# Side-chain replacements in a nanobody designed against a BetI-type repressor domain

The starting design is a 118-residue nanobody modelled against the largely helical BetI-type transcriptional repressor C-terminal domain-containing protein from Actinomycetes. All structures and binding changes here are computed, not measured.

Target sequence: MLPLRPDARATSRMNAAYVLEAMHDPTLQRQVGIGLREGRAMVGRLIRQALEDGHMPADRDPDIETDLILALTGFATLIELDVVEPQAALAAIDQHLDRLFRPAA

Starting nanobody sequence: EVQLQESGGGLVQAGGSLRLSCAASGSISFVLFAGWYRQAPGKQREVVAVILLSGRTIYVDSVKGRFTISRDNAKNTVYLQMNSLKPEDTAVYYCNVLSIGPIIVAEWGKGTLVTVSS

A model of the two together, with the target as the first chain:
Amino acid sequence: MLPLRPDARATSRMNAAYVLEAMHDPTLQRQVGIGLREGRAMVGRLIRQALEDGHMPADRDPDIETDLILALTGFATLIELDVVEPQAALAAIDQHLDRLFRPAA
Amino acid sequence: EVQLQESGGGLVQAGGSLRLSCAASGSISFVLFAGWYRQAPGKQREVVAVILLSGRTIYVDSVKGRFTISRDNAKNTVYLQMNSLKPEDTAVYYCNVLSIGPIIVAEWGKGTLVTVSS
Repeated sequence: MLPLRPDARATSRMNAAYVLEAMHDPTLQRQVGIGLREGRAMVGRLIRQALEDGHMPADRDPDIETDLILALTGFATLIELDVVEPQAALAAIDQHLDRLFRPAA
Repeated sequence: EVQLQESGGGLVQAGGSLRLSCAASGSISFVLFAGWYRQAPGKQREVVAVILLSGRTIYVDSVKGRFTISRDNAKNTVYLQMNSLKPEDTAVYYCNVLSIGPIIVAEWGKGTLVTVSS
């Protein structure tokens, strides 16, 4: 699904560079922040719906689980810096999501 | 930056079917999930269906058993097959993706209107 193609690695590098540039540009920083907050809201809606529908253990805190999923986006930096191979990052993400979300009954 | 275009909406009688398509204009590599959302007049946008990196699917209870999400990564396209449509399914349907990386959400598209008449 996410193969080791040149486009995939180049795309990851461009995204990381964009955020680093935003740390030094107040206008870009505001726009990046808006996008990240919207992404957090989207993940949060998914998590709360999955809790309500029994697709994860009922005792999970939706805000914590939302932020843990957002932390997975940090694999882009690790891939860019050659700390983690792209396929290894995908495997870790896949295993985490499988553990978090229960199979549909 | 990924741009998304929804299509396949229209007017359909209750009990009918529609298939929505979401074409991505850029790479969807490293997508954690792709999803369909809907917004009825006067309501907030809600999750309808999500397909995860693993291929697992999650549906809101009101559409479970009637809707099927799928994707074709070679075509950068996500689909929503909607069967047994009800008037309560009337809404503008949007797709979006969540990918890894610091800029992780595509801009919302214009959506595609689904109207289900009784």

Residues are numbered sequentially along each chain. The nanobody's CDR1 rests against a nonpolar surface that includes target V43, L46, L90 and I93. CDR2 covers target F101 and makes polar contacts with target D94 and D98, while CDR3 reaches target N15, V19, L36 and T73. Framework residues meet target M42, R45 and Q49. This design serves as the current lead at the outset.

## Trial 1: position 59

Replacing Y with Q at position 59 in CDR2 leaves predicted binding unchanged. The tyrosine only grazes target D53 and H55, and the smaller, polar glutamine only grazes H55. The side chain appears to contribute little at this edge of the interface, and the current lead stays.

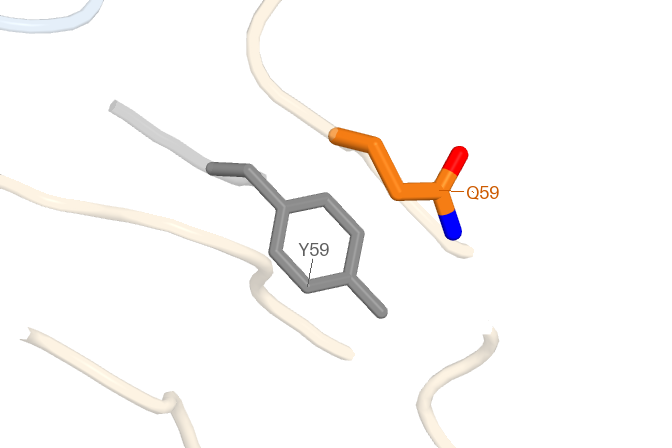
Y to Q at position 59, with the old side chain gray and the new one orange; target residues, blue in the close-ups, are too distant to be drawn here. The close-ups each come from a single predicted structure, whose polar contacts are dashed; the description keeps to bonds found in a majority of the models.

## Trial 2: positions 58 and 96

I to Y at position 58 in CDR2, with N to V at position 96 in CDR3, is predicted to be neutral. The tyrosine keeps the isoleucine's contact with target F101 but not with H55, and valine meets target M42 as asparagine did. The pose shifts, with gains and losses elsewhere that may cancel. Neither replacement is kept.

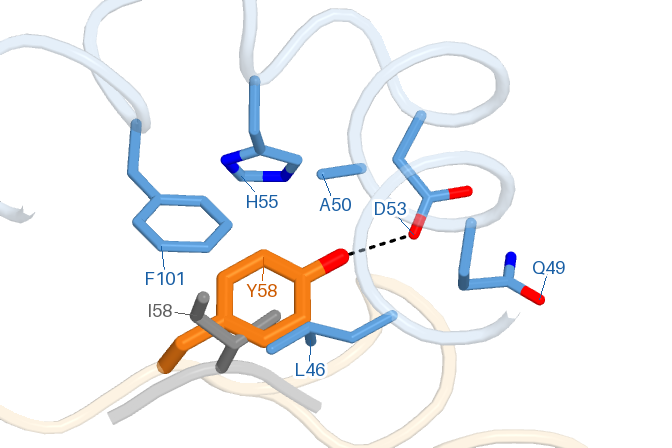
I to Y at position 58, near target L46, Q49, H55 and F101.

## Trial 3: positions 98 and 101

Two CDR3 replacements, L to I at position 98 and G to T at position 101, leave predicted affinity about the same. Isoleucine holds the nonpolar contact with target V43 and adds M42. Threonine reaches target T11 and S12, whereas glycine only skimmed T73 and A76. The extra contacts bring no evident return, so the current lead is retained.

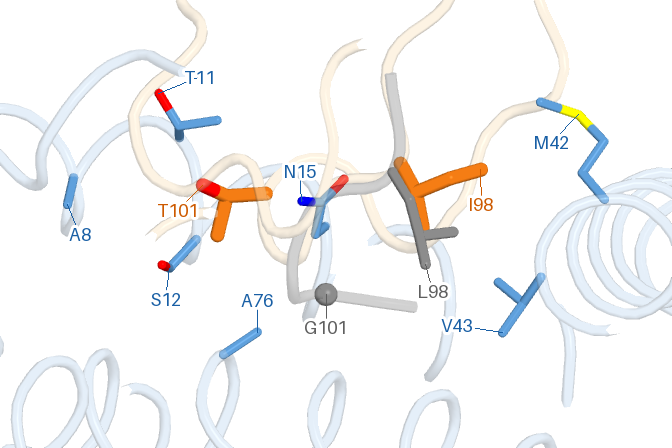
L to I at position 98 and G to T at position 101, with target T11, S12, M42 and V43.

## Trial 4: position 59

Y to L at position 59 is predicted to be tolerated, without a gain. Like glutamine, leucine makes only glancing contact with target H55. Aromatic, polar and aliphatic side chains thus fare alike here, which suits a peripheral position. Tyrosine stays.

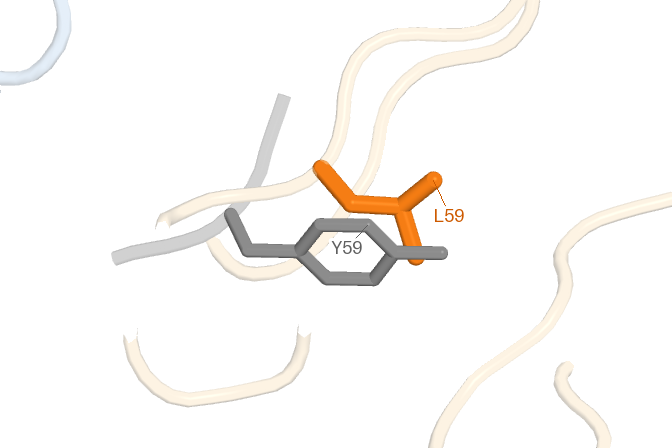
Y to L at position 59, with no target residue near enough to be drawn.

## Trial 5: positions 53 and 54

With L to R at position 53 and S to G at position 54, both in CDR2, predicted binding is improved. Leucine lay against target M1, L90 and I93. Arginine keeps L90 and forms a salt bridge with target D94, while position 54 loses its hydrogen bonds to target D94 and D98.

A long side chain with a charged tip plausibly suits this border between nonpolar and acidic surface. The pose also shifts, however, and neither replacement is tested alone. Both enter the current lead.

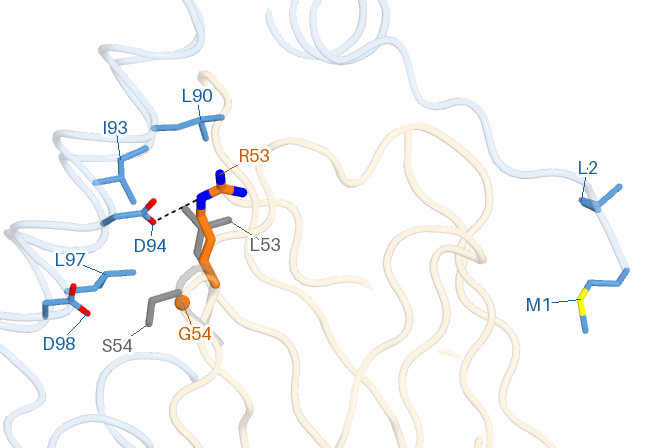
L to R at position 53 and S to G at position 54, beside target L90, I93, D94 and D98.

## Trial 6: positions 104 and 106

I to L at position 104 and A to V at position 106, in CDR3, are together predicted to be neutral. Leucine keeps target L70 and adds G39 and T73, and valine reaches target M42, which alanine scarcely met. In the shifted pose, binder I100 trades target A76 for L72. The contacts do not explain the lack of a gain, and the pair is set aside.

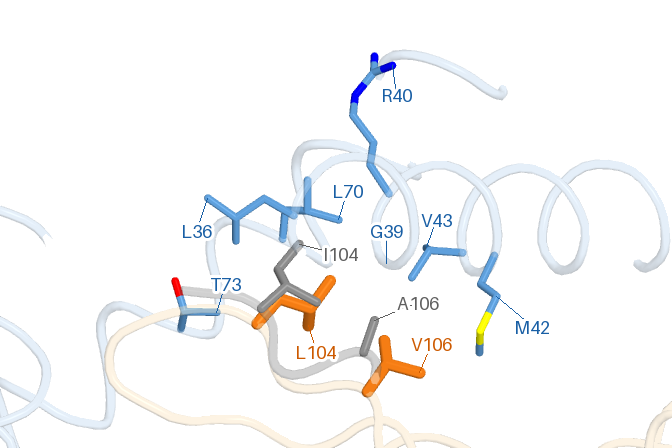
I to L at position 104 and A to V at position 106, with target G39, M42, L70 and T73.

## Trial 7: positions 53, 96, 99 and 102

This trial combines R to G at position 53, N to D at position 96, S to I at position 99 and P to D at position 102. Predicted affinity is lower, and the variant cannot be placed reliably on the target.

Glycine cannot form the salt bridge to target D94. The aspartates put charge where the binder met uncharged target M42, N15 and V19, while the replaced serine hardly reached target T73. Any of these changes could contribute, and none is kept.

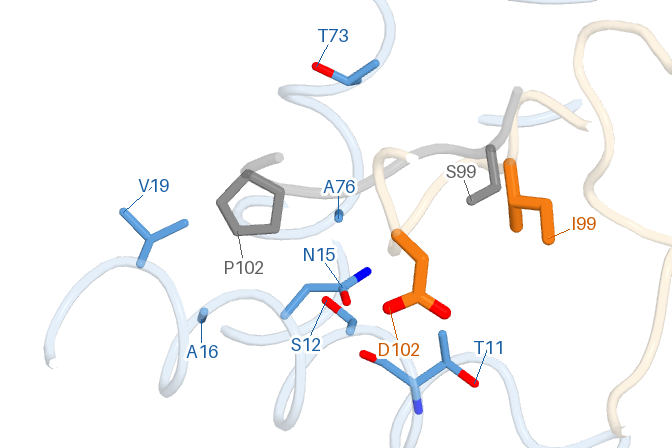
P to D at position 102 and S to I at position 99, laid onto the earlier design's pose near target N15, V19 and T73.

## Trial 8: positions 27 and 59

Predicted binding is unchanged by S to G at position 27 in CDR1 with Y to W at position 59. Position 27 loses only faint contact with target R5 and P6. In a shifted pose, the tryptophan touches target A104 and makes a backbone hydrogen bond to target H55. Even this closer approach yields no net gain, and the current lead stands.

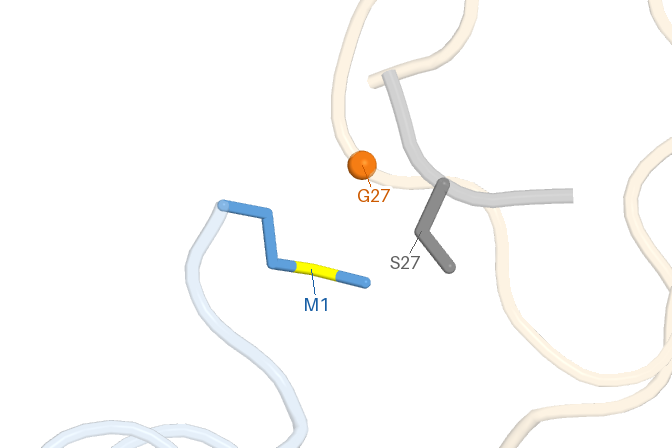
S to G at position 27 near target M1, with the old binder laid onto the new pose.

## Trial 9: positions 100 and 106

The pairing of I to L at position 100 with A to V at position 106 is expected to help. Position 100 in CDR3 moves from target F75, A76 and I93 to T73. Valine settles against target E38, G39 and M42, where alanine made almost no contact.

The same valine brought no gain with a different partner in trial 6, so the benefit may depend on the leucine or on the accompanying shift in pose. Both replacements join the current lead.

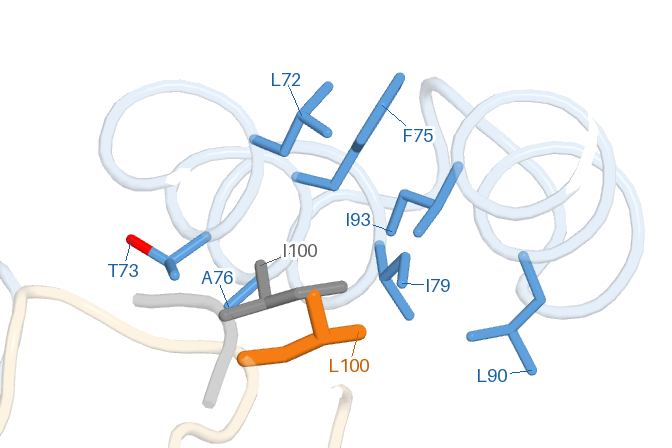
I to L at position 100, among target T73, F75, A76 and I93.

## Trial 10: positions 50 and 53

V to I at position 50 and R to W at position 53, both in CDR2, are predicted to be strongly damaging. No dependable pose emerges. Tryptophan cannot reproduce arginine's charge pairing with target D94, and isoleucine adds bulk where valine already meets target L46. Lost charge and crowding are both possible causes, and the pair is dropped.

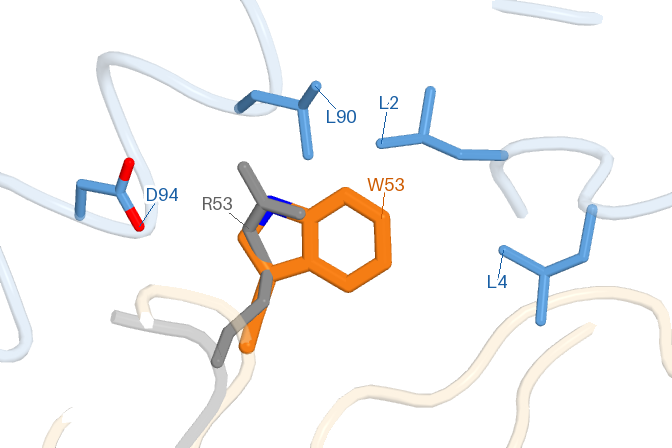
R to W at position 53, near target L90 and D94.

## Trial 11: position 56

R to Y at position 56 in CDR2 reduces predicted binding. Tyrosine keeps the contact with target F101 and extends to R102 and P103. The pose shifts, though, and binder V60, N96 and L98 lose target Q49, M42 and T73, respectively.

The local gain seems to come at the expense of the wider fit. Removing a positive charge near target D98 may also matter, although this lead shows no salt bridge there. Arginine stays.

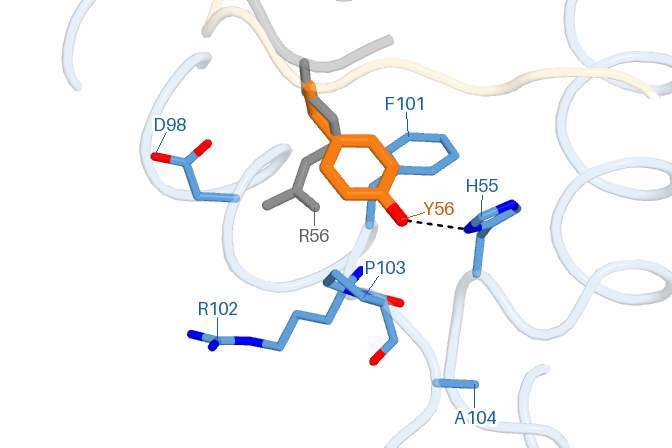
R to Y at position 56, with target D98, F101, R102 and P103.

## Trial 12: positions 30 and 102

F to L at position 30 in CDR1, with P to L at position 102 in CDR3, is expected to hurt. Position 30 still meets target L90, and L102 reaches target A16 and A76, whereas proline only brushed N15 and T73. As the pose moves, binder L32, N96 and L98 lose target I93, M42 and T73, respectively. Proline may help shape the loop, but the smaller side chain at position 30 could also be responsible. Neither is carried forward.

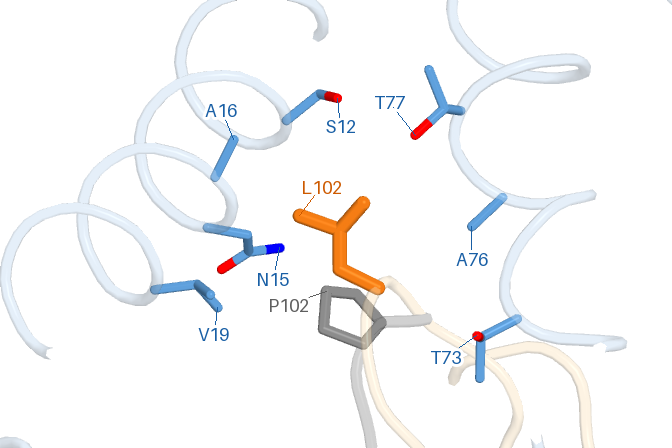
P to L at position 102, near target N15, A16, T73 and A76.

## Trial 13: positions 32 and 98

Predicted affinity is far lower with L to K at position 32 in CDR1 and L to E at position 98 in CDR3. The complex has no trustworthy pose. Binder L32 had rested on target I93, and binder L98 on target M42, V43 and T73. Burying charges against these mostly nonpolar surfaces would cost hydration with little compensation, a likely reason for the loss. Both leucines remain.

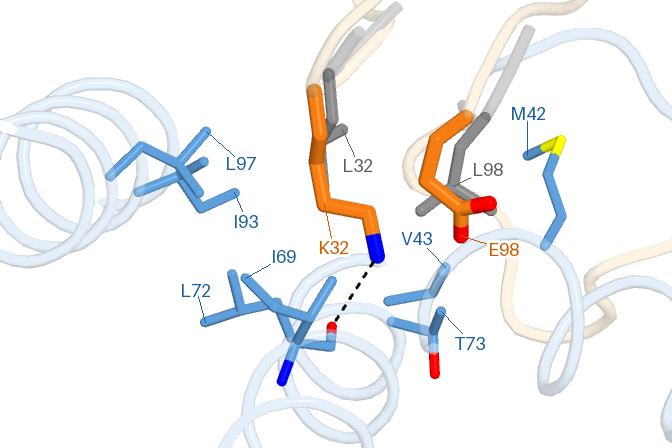
L to K at position 32 and L to E at position 98, with target M42, V43, T73 and I93.

## Trial 14: positions 33 and 97

F to H at position 33 in CDR1, with V to A at position 97 in CDR3, is predicted to be highly deleterious. The binding arrangement becomes uncertain. Histidine is more polar than phenylalanine and probably a poorer match for target V43 and L46. The valine hardly contacts target M42, but shortening it could weaken support for the loop. The current lead is unchanged.

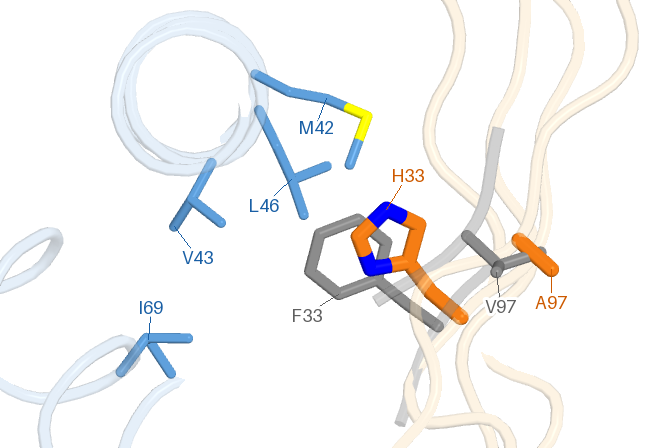
F to H at position 33 and V to A at position 97, near target M42, V43 and L46.

## Trial 15: position 101

G to S at position 101 is predicted to be beneficial. Serine preserves the backbone hydrogen bonds to target T73 and adds contact with target M14. The binder's N-terminus also engages target R9, A10 and T11, including a backbone hydrogen bond from binder V2 to T11.

A small side chain may steady the loop without disturbing its hydrogen bonds. Threonine gave no gain in trial 3, though in a different background and with a second replacement. Serine becomes part of the current lead.

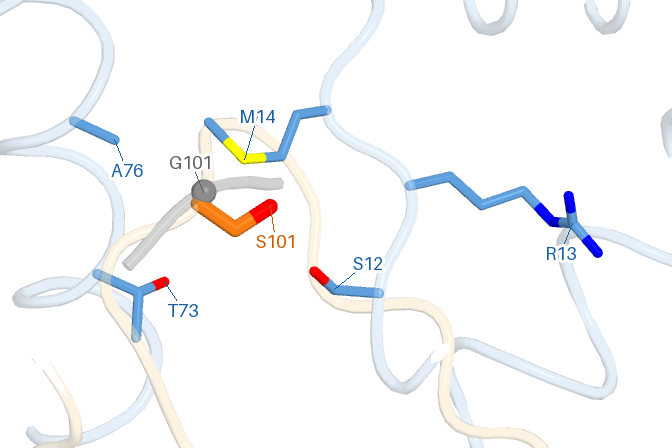
G to S at position 101, with target S12, M14 and T73.

## Trial 16: positions 99, 103, 104 and 105

This CDR3 variant carries S to P at position 99, I to F at position 103, I to L at position 104 and V to W at position 105. Predicted binding is improved.

Phenylalanine covers target N15, A16 and V19, where isoleucine met V19 and L36. Tryptophan keeps target G35 and L36 and extends to V32. Position 104 moves from target T73 to N15, and position 99 remains marginal. The pose shifts, bringing binder L32 onto target L72 and T73 and releasing the new N-terminal contacts. Broader aromatic coverage of the helices is a plausible explanation, but no replacement is isolated. All four pass into the current lead.

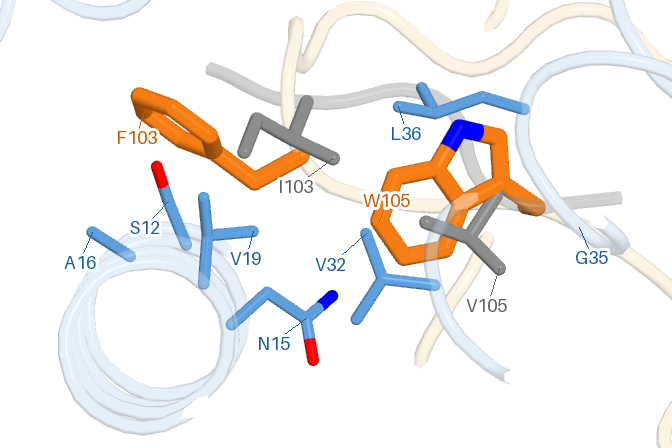
V to W at position 105 and I to F at position 103, against target N15, A16, V19, V32, G35 and L36.

## Trial 17: positions 32 and 56

L to Y at position 32, with R to Q at position 56, sharply reduces predicted binding. Tyrosine keeps target L72 and T73, hydrogen-bonds to their backbone and adds I93. Glutamine touches target F101 but lacks arginine's salt bridge to target D98 and its hydrogen bonds to the backbone of D98 and F101.

In the altered pose, binder F33 loses target V43, and the framework's hydrogen bonds to target M42 and R45 disappear. These losses apparently outweigh the tyrosine's new contacts, and the pair is not adopted.

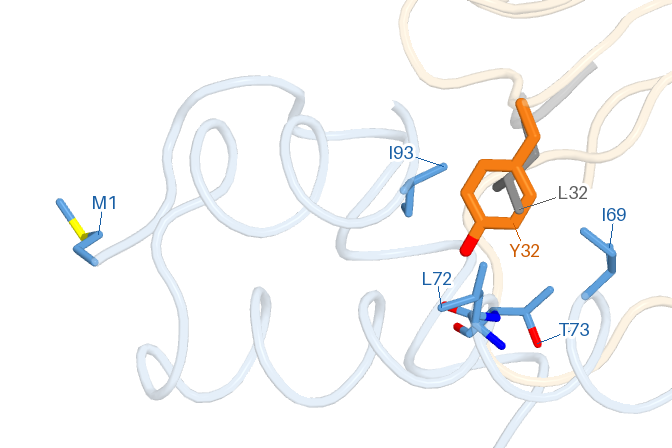
L to Y at position 32, beside target L72, T73 and I93.

## Trial 18: positions 56, 59, 101 and 102

The replacements are R to Q at position 56, Y to Q at position 59, S to Q at position 101 and P to S at position 102. Together they are predicted to be damaging.

Binder Q56 keeps a hydrogen bond to the backbone of target F101 but loses target D98. Position 59 stays peripheral, Q101 gains a firmer contact with target A76, and S102 gives up the proline's contacts with target T73 and G74. The same framework hydrogen bonds vanish as in trial 17. The shared loss of arginine is a plausible but unproven cause, and the current lead is retained.

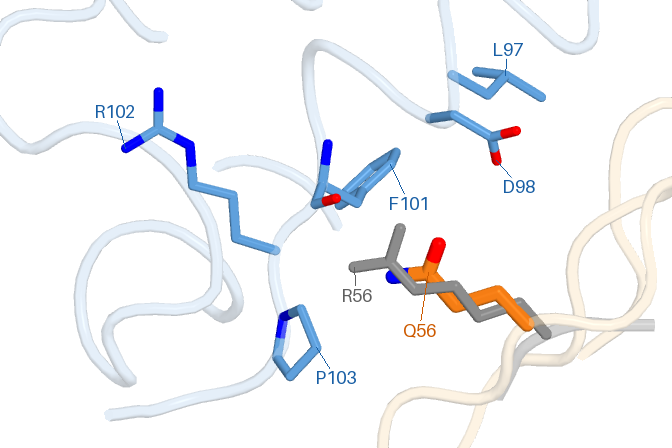
R to Q at position 56, near target D98 and F101.

## The resulting design

The best design is that of trial 16, which also carries the replacements from trials 5, 9 and 15. Its predicted binding is much better than that of the starting design, and its interface is modelled with confidence.

Final nanobody sequence: EVQLQESGGGLVQAGGSLRLSCAASGSISFVLFAGWYRQAPGKQREVVAVILRGGRTIYVDSVKGRFTISRDNAKNTVYLQMNSLKPEDTAVYYCNVLPLSPFLWVEWGKGTLVTVSS

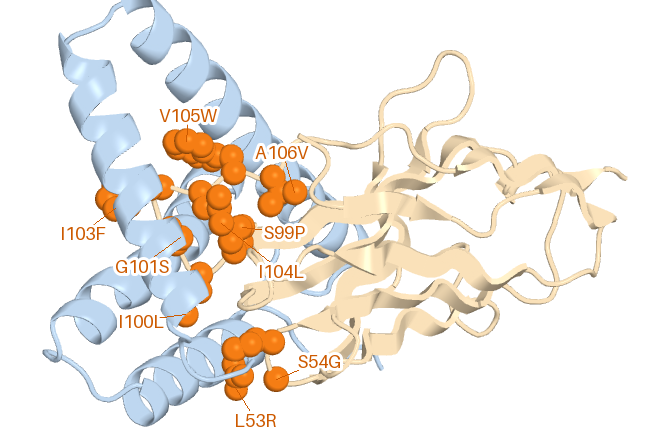
The final complex, with the target pale blue, the binder pale orange and the side chains that differ from the start as orange spheres.

## What the predictions favor

The predictions favor a nonpolar center. Binder L32, F33, V50, L98 and L100 cover target M42, V43, L46, L70, L72, T73 and A76, supported by framework Y37, V47 and W108. Further along CDR3, the favored combination places aromatic F103 and W105 on the target surfaces around V19 and L36. It also has a small serine at position 101 and keeps P102 against target T73 and G74.

At the acidic edge, the predictions favor arginine at binder positions 53 and 56, paired with target D94 and D98, with binder L52 and I58 against target F101. Position 59 accepts varied side chains without a predicted gain.

The changes to avoid are charged or more polar side chains in the nonpolar center and the loss of either arginine or of P102. Apart from position 56, that evidence comes entirely from combined replacements. Extra contacts at a single position are a poor guide, since several variants gain them while the wider fit loosens and predicted binding falls.